Designing a minibinder against a GCN5-related N-acetyltransferase

The binder covered a surface of the GCN5-related N-acetyltransferase from Methylocella silvestris that stretched from a short N-terminal helix, across several beta strands, to the adjoining loops. The strands offered mostly nonpolar side chains, with charged residues nearby. The binder, 80 residues long, met this surface with two helices and the loop between them. None of these designs was made or tested in a laboratory, so all structures and outcomes are predictions.

Target sequence: MLRDIERSEIFVADLDDVVIGMAAIELFDEPAYQGAEPRQRACVMAIAVAEAHRRQGVATRLMQHVMDWLKTSEVVSIGLYVRAGNDGARGFYEKMGFEVEALAMQRLL

Starting binder: SNAELDRYIAKKIKILKSTKPFIKEAGKQGKFIIKLAKRFVKFLKRLVKKSKGNPKLQKKLKKHLKKAKKLYKELKKAAQ

Here is the predicted structure of the unmutated complex.
């Protein structure tokens, strides 16, 4: 019965019972590689803060809750995607310990 | 346990409901929350099907499913 576990979690930041920010996390199973153990990874699928509450540390606090939650799990990494040229978001995540893993490249036809 | 499953489902419903006033302002991020609400309804449908051998559990799951379906519709409406 419990083997059919939902693979997403939602974290909210609220002020006086009003949601002012949220983060949505999905968990992915990484298939076993030759000689390696199967691994589970997390991905930040969404993170948003209400405009009136931006630049007040809400996103930082949301990510801290996510990181604390992951400490009690067997998840080996957390990832996310940042669009090229979004230096603000990249800087925010680098301060939190994220590093570039790969770059996606495209050629429009 | 079934009690742990029930608490998990109730908590997820409460969290999704709390996002309703925020959902329109969240734009594309709000649309993802609606997608997760839809996935949660699908998850509950699978649990209801798998619980056919346990009528007490199935009854509780069907009650949760009804709430989750209503919530999904409300979130979609709030995002318009």
């Amino acid at each position: 019965m419990l083997r059919d576990i939902e693979r997403s979690e939602i974290f909210v930041a609220d002020l006086d019972d009003v949601v002012i920010g949220m983060a949505a996390i999905e968990l992915f199973d990484e298939p076993a590689y030759q000689g390696a153990e199967p691994r589970q990874r997390a991905c930040v699928m969404a993170i948003a803060v209400a405009e009136a509450h931006r630049r007040q540390g809400v996103a930082t606090r949301l990510m801290q809750h996510v990181m604390d939650w992951l400490k009690t799990s067997e998840v080996v990494s957390i990832g996310l995607y940042v669009r090229a040229g979004n230096d603000g978001a990249r800087g925010f995540y680098e301060k939190m310990g994220f590093e570039v893993e790969a770059l996606a490249m495209q050629r429009l036809l | 346990s079934n009690a742990e499953l029930d608490r998990y489902i109730a908590k997820k419903i409460k969290i999704l409901k709390s996002t309703k006033p925020f959902i329109k302002e969240a734009g594309k991020q709000g649309k993802f929350i609606i997608k997760l609400a839809k996935r949660f309804v699908k998850f509950l449908k699978r649990l209801v099907k798998k619980s056919k051998g346990n009528p007490k559990l199935q009854k509780k799951l069907k009650k949760h499913l009804k709430k989750a379906k209503k919530l999904y519709k409300e979130l979609k409406k709030a995002a318009q």

In the starting model, Ile15 and Leu16 of the binder's first helix and Ile33 and Leu36 of its second gathered around target Ile10. The binder's loop lay over target Met22 and Ala50, while binder Lys12, Arg39 and Lys50 formed salt bridges with target Glu6, Glu26 and Asp4, respectively. Each variant was built from and compared with the baseline, meaning the best design up to that point.

S1H scored about level with the baseline and was not kept. At the binder's N-terminal tip, neither serine nor histidine made a lasting contact with the target.

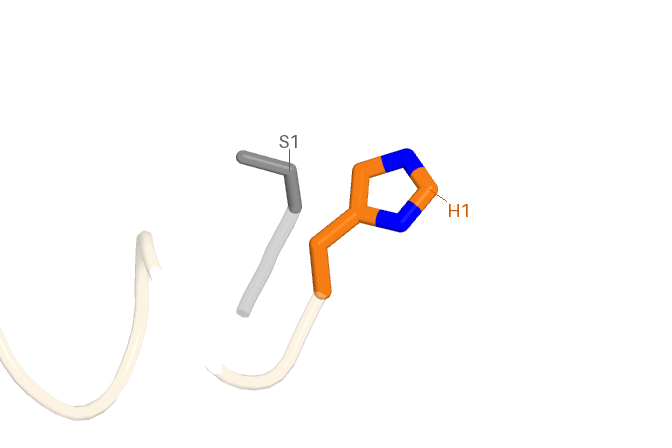
S1H is shown with the old side chain in gray and the new in orange; target residues, blue in other close-ups, are too distant to be drawn. Dashes in these pictures mark polar contacts in a single prediction; some don't hold up in repeat predictions, and the text doesn't count them.

S1M also left the standing essentially unchanged. The longer methionine just grazed target Leu2. Elsewhere, binder Tyr8 gained contact with target Ile5 and binder Phe43 lost contact with target Glu6, shifts that brought no net advantage. Ser1 stayed.

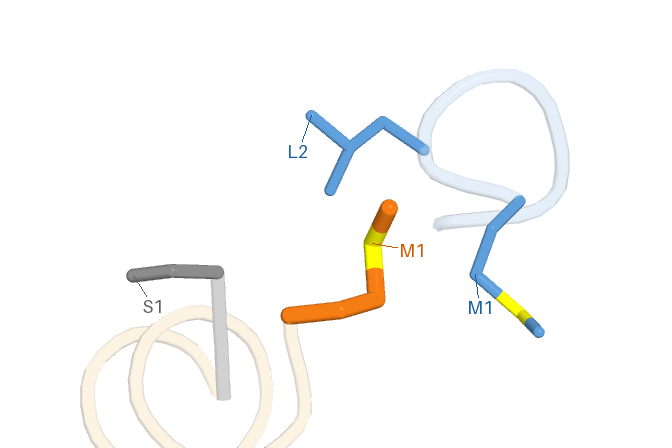
S1M is shown beside target Met1 and Leu2.

With L36K, in the second helix, the variant scored on a par with the baseline and was set aside. Lysine preserved the leucine's contact with target Ile10 and also reached target Ser8, hydrogen bonding to its backbone. A lysine can do both because its charged tip sits on a long hydrocarbon stem. However, binder Lys12 lost its own bond to that backbone and its salt bridge to target Glu6, so gains and losses may have cancelled.

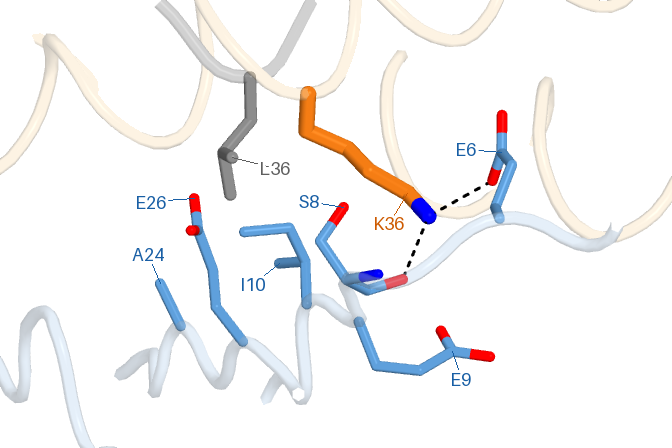
L36K is shown among target residues including Glu6, Ser8 and Ile10.

F22Y scored far below the baseline. In the binder's loop, Phe22 had rested against a nonpolar patch formed by target Val19, Ile20, Met22, Ala48, Val49 and Ala50. With tyrosine, the binder could not be placed reliably. Tyrosine adds only a hydroxyl, but burying that group without a hydrogen-bond partner is costly, and it may also have crowded the patch.

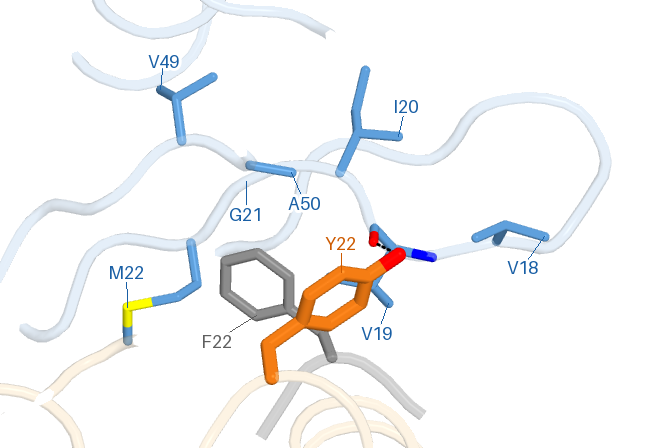
F22Y is shown with target Val19, Ile20, Met22, Val49 and Ala50.

The double replacement K12Q+E25Y fell far below the baseline. Binder Lys12 had paired with target Glu6 and bonded to the backbone of target Ser8, while binder Glu25 had touched target Ala50 and bonded to the backbone of target Glu51. The variant's position on the target was uncertain. Either the lost positive charge or the bulky ring in the loop could have been responsible.

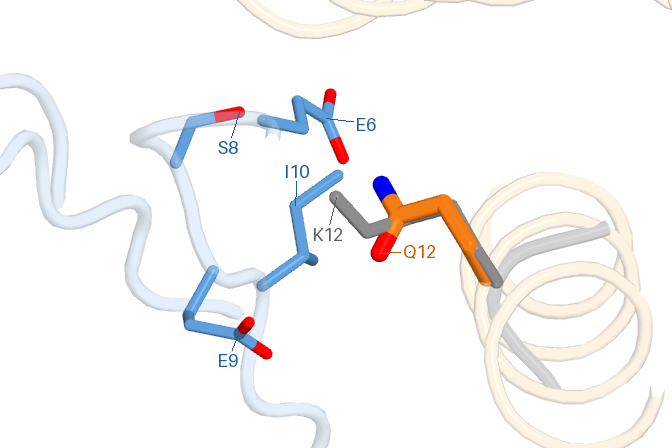
K12Q is shown near target Glu6, Ser8, Glu9 and Ile10, with the variant overlaid on the earlier design's pose.

E25A scored below the baseline and gave no dependable model of the complex. Alanine lacks both the reach and the polar end of glutamate, so the binder's loop plausibly lost its hold near target Ala50 and Glu51.

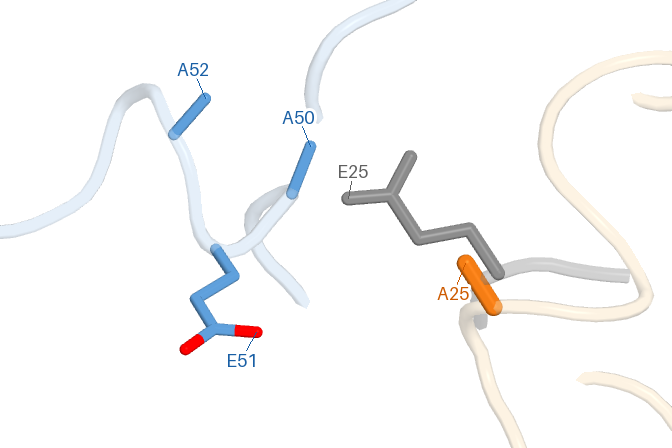
E25A is shown next to target Ala50, Glu51 and Ala52.

The variant S1L came in below the baseline. The binder's original serine had no persistent partner on the target, and the leucine variant had no trustworthy placement. The contacts did not explain the drop, particularly since the similarly nonpolar methionine had been tolerated.

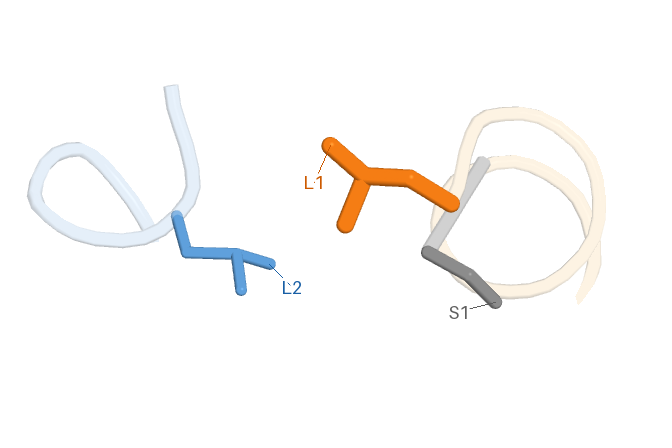
S1L is shown with target Leu2.

L5N+F40D scored about the same as the baseline, and neither replacement was retained. Asparagine in the first helix still lay against target Leu2, as leucine had. In the second helix, Phe40 had contacted target Glu6, whereas aspartate only brushed target Ile5. Binder Lys12 exchanged its salt bridge to target Glu6 for packing and a backbone hydrogen bond at target Ile5. In this combination, at least, the ring at binder position 40 seemed dispensable.

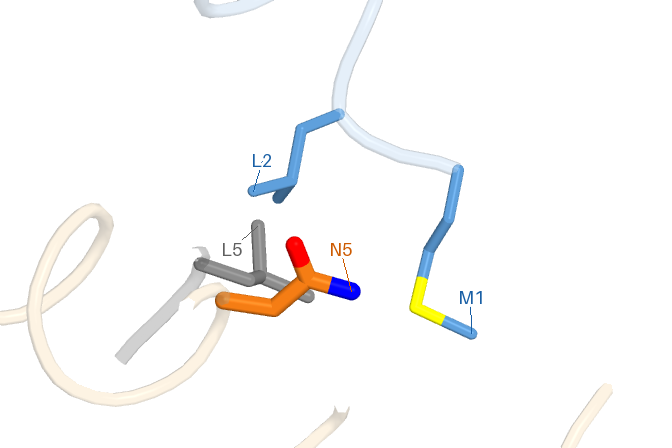
L5N is shown alongside target Met1 and Leu2.

S1W put the design far below the baseline. A binder serine with no stable target contact became the largest side chain, and no reliable complex emerged. Tryptophan's bulk may have interfered near the target's N-terminus, but the contacts gave no direct explanation.

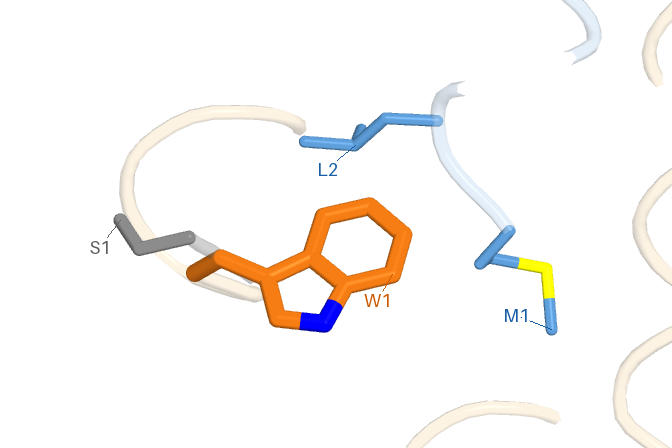
S1W is shown near target Met1 and Leu2, with the variant superimposed on the earlier design's pose.

S18T, in the first helix, scored neither clearly above nor below the baseline. Serine and threonine both skimmed target Val12 and Val19, so the extra methyl group apparently found little to do. The starting design remained the baseline.

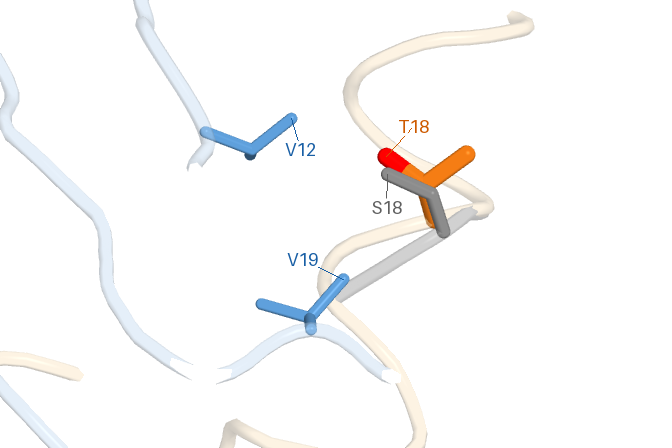
S18T is shown beside target Val12 and Val19.

L16S scored far below the baseline. Leu16 belonged to the binder's nonpolar cluster around target Ile10, and with serine the binding arrangement became uncertain. A small polar side chain probably left a gap in that cluster. Serine also favors helices less than leucine does, which may have added to the cost.

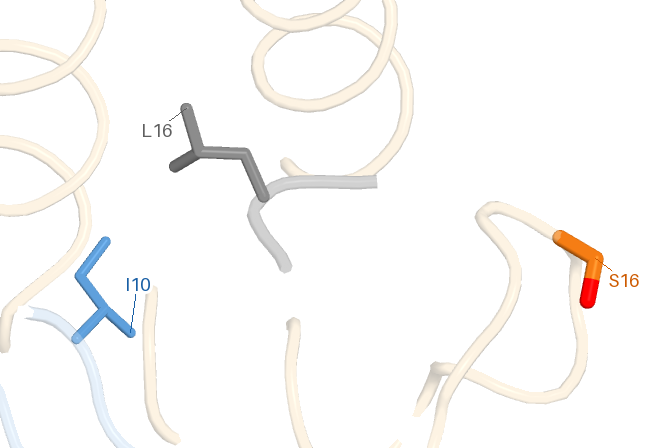
L16S is shown with target Ile10, with the variant placed on the earlier design's pose.

E25Q scored above the baseline and was carried forward. Where glutamate had engaged target Ala50 and the backbone of Glu51, glutamine hydrogen bonded to the backbone of target Val49. Binder Ser18, Thr19 and Phe22 gained packing against target Val19, Ile10 and Gly21, respectively, although some contacts with target Leu2, Ala46 and Ala48 disappeared. Glutamine keeps the length and polarity that alanine lacked, and its amide can donate a hydrogen bond. Removing a negative charge near target Glu51 may also have helped.

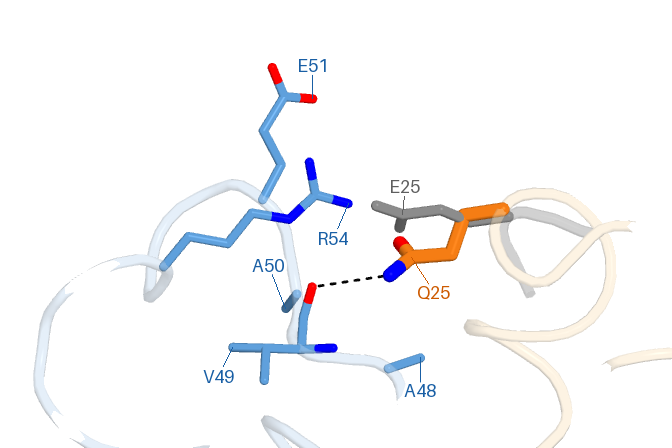
E25Q is shown with target Val49, Ala50, Glu51 and Arg54, with the old binder overlaid on the new pose.

Added to that design, I15D+F22V scored above the baseline, and both replacements were kept. Binder Asp15 maintained the isoleucine's contact with target Ile10, though it brought a negative charge close to target Glu9. In the loop, valine still met target Ile20, Gly21, Met22 and Ala50 but gave up the phenylalanine's contacts with Val19, Ala48 and Val49. Binder Thr19 gained contact with target Met22, and binder Gln25 lost its backbone bond. A compact nonpolar residue may have let the loop settle differently, but the contacts did not clearly explain the gain, and neither replacement was tried alone.

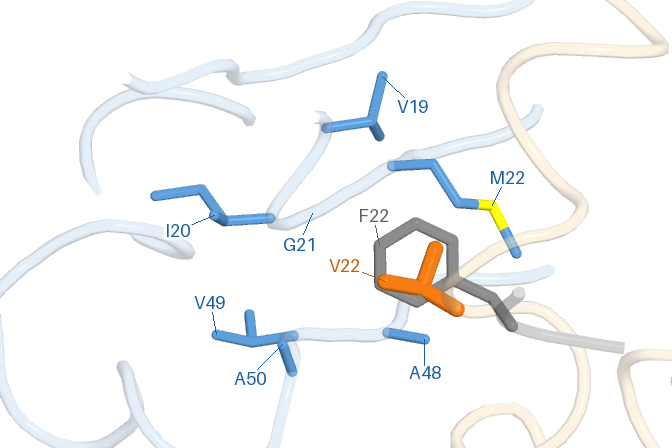
F22V is shown against target Val19 through Met22 and Ala48 through Ala50.

L36I+F43P landed far below this new baseline. Binder Leu36 had been touching target Ser8, and isoleucine reached both Ser8 and Ile10. Binder Phe43 had covered target Met1, Leu2 and Ile5, of which proline retained only Ile5. Proline cannot donate the backbone hydrogen bond that a helix needs, making it the likelier cause, although the pairing left that unproven.

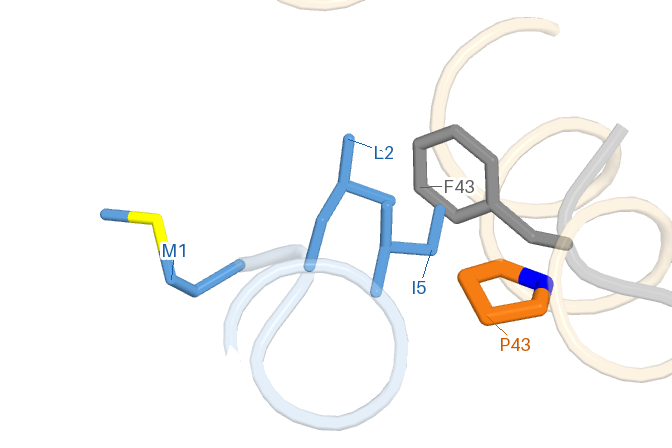
F43P is shown facing target Met1, Leu2 and Ile5.

The pair D15E+Q25M scored below the baseline. Like aspartate, binder Glu15 lay against target Ile10 and close to the negative charge of target Glu9. Methionine, like the glutamine before it, made only glancing contacts around target Ala48, Val49 and Arg54, and binder Val22 lost its contact with target Ala50. The result was consistent with a preference for a polar group at binder position 25, but the longer acid at position 15 could also have contributed.

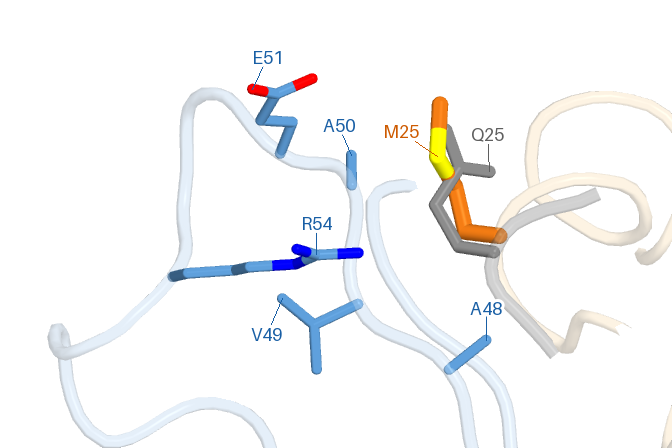
Q25M is shown near target Ala48 through Glu51 and Arg54.

F40L scored far above the baseline and took its place. Binder Phe40 had rested on target Ile5, which the smaller leucine hardly reached, while neighboring binder Arg39 gained packing against target Asp4. These modest changes did not account for so large a gain. Leucine suits a helix and is nonpolar, unlike the aspartate tried earlier in a different background, so it may have relieved crowding while supporting the binder's own fold.

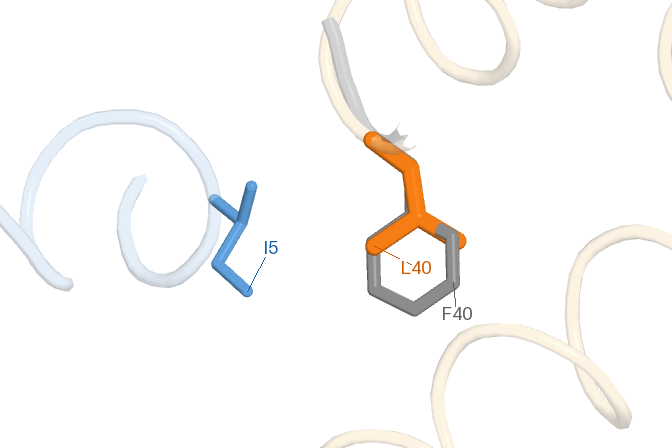
F40L is shown beside target Ile5.

With R39M, the design dropped far below the baseline. Binder Arg39 had formed a salt bridge with target Glu26 and a hydrogen bond to the backbone of target Asp4, despite lying near the positive target Arg7. Methionine nestled against target Asp4 and Ile5 but made neither polar interaction. Binder Lys12 also lost a salt bridge to target Glu9, and binder Leu36 lost contact with target Ile10. Arginine's charged end therefore seemed to help position the wider interface.

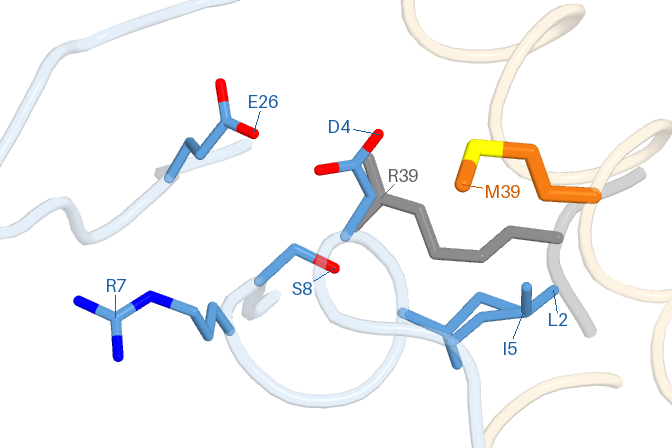
R39M is shown among target residues including Asp4, Ile5, Arg7 and Glu26.

L16E+L36R scored far below the baseline and could not be positioned with confidence. Both binder leucines had contacted target Ile10, with Leu36 also touching target Ser8. Placing charges around that nonpolar side chain probably disrupted the cluster. The earlier results for L16S and L36K pointed toward position 16 as the more sensitive, though this variant could not separate the two.

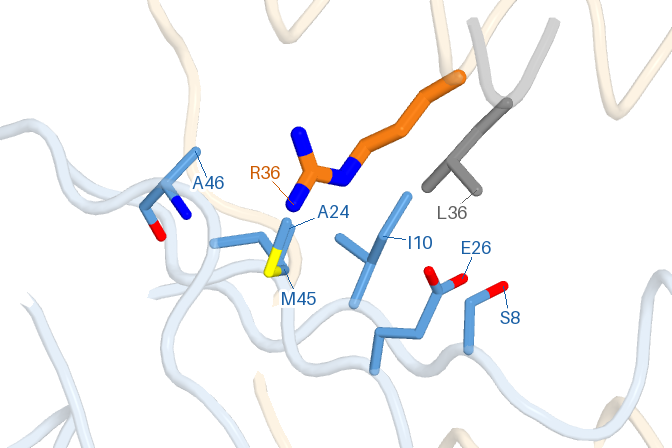
L36R is shown near target Ser8, Ile10, Ala24 and Glu26, with the variant overlaid on the earlier design's pose.

The best design overall carried I15D+F22V+E25Q+F40L. It scored far above the starting binder, and its interface was predicted with confidence.

Final binder: SNAELDRYIAKKIKDLKSTKPVIKQAGKQGKFIIKLAKRLVKFLKRLVKKSKGNPKLQKKLKKHLKKAKKLYKELKKAAQ

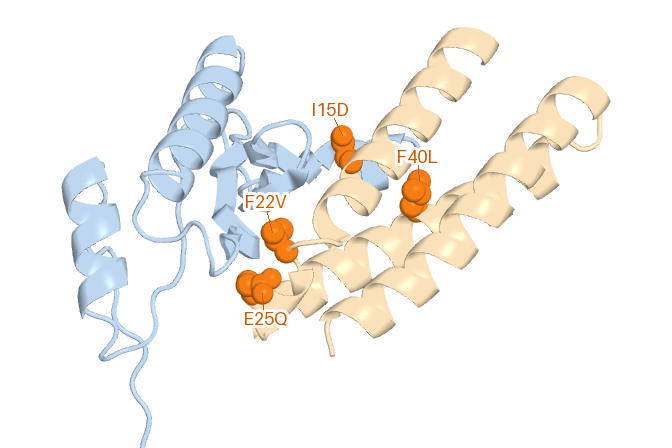
The whole final complex is shown with the target in pale blue, the binder in pale orange and the side chains that differ from the start as orange spheres.

Taken together, the predictions favored nonpolar cover for target Ile10 and Met22, supplied largely by binder Leu16, Ile33 and Leu36 with help from Thr19. Leucine was preferred at binder position 16, whereas position 36 tolerated lysine. In the binder's loop, they favored a nonpolar residue at position 22 over target Val19 through Met22 and Ala50, with valine supported only in company with Asp15. At position 25 they favored neutral, polar glutamine, near target Val49.

Along the binder's second helix, the predictions favored arginine at position 39, reaching target Glu26 and Asp4, and leucine over phenylalanine at position 40. The final model also had binder Phe43 against the target's N-terminus and binder Lys11 and Lys12 paired with target Glu9. Binder Gln29 bonded to the backbone of target Ile47, and binder Phe32 lay on target Ala24 and Met45, though neither was varied. For predicted binding, the binder replacements to avoid were serine at position 16, tyrosine at 22, alanine at 25, methionine at 39, and leucine or tryptophan at 1. Paired replacements also cast doubt on a charge at position 16 and on proline within the second helix.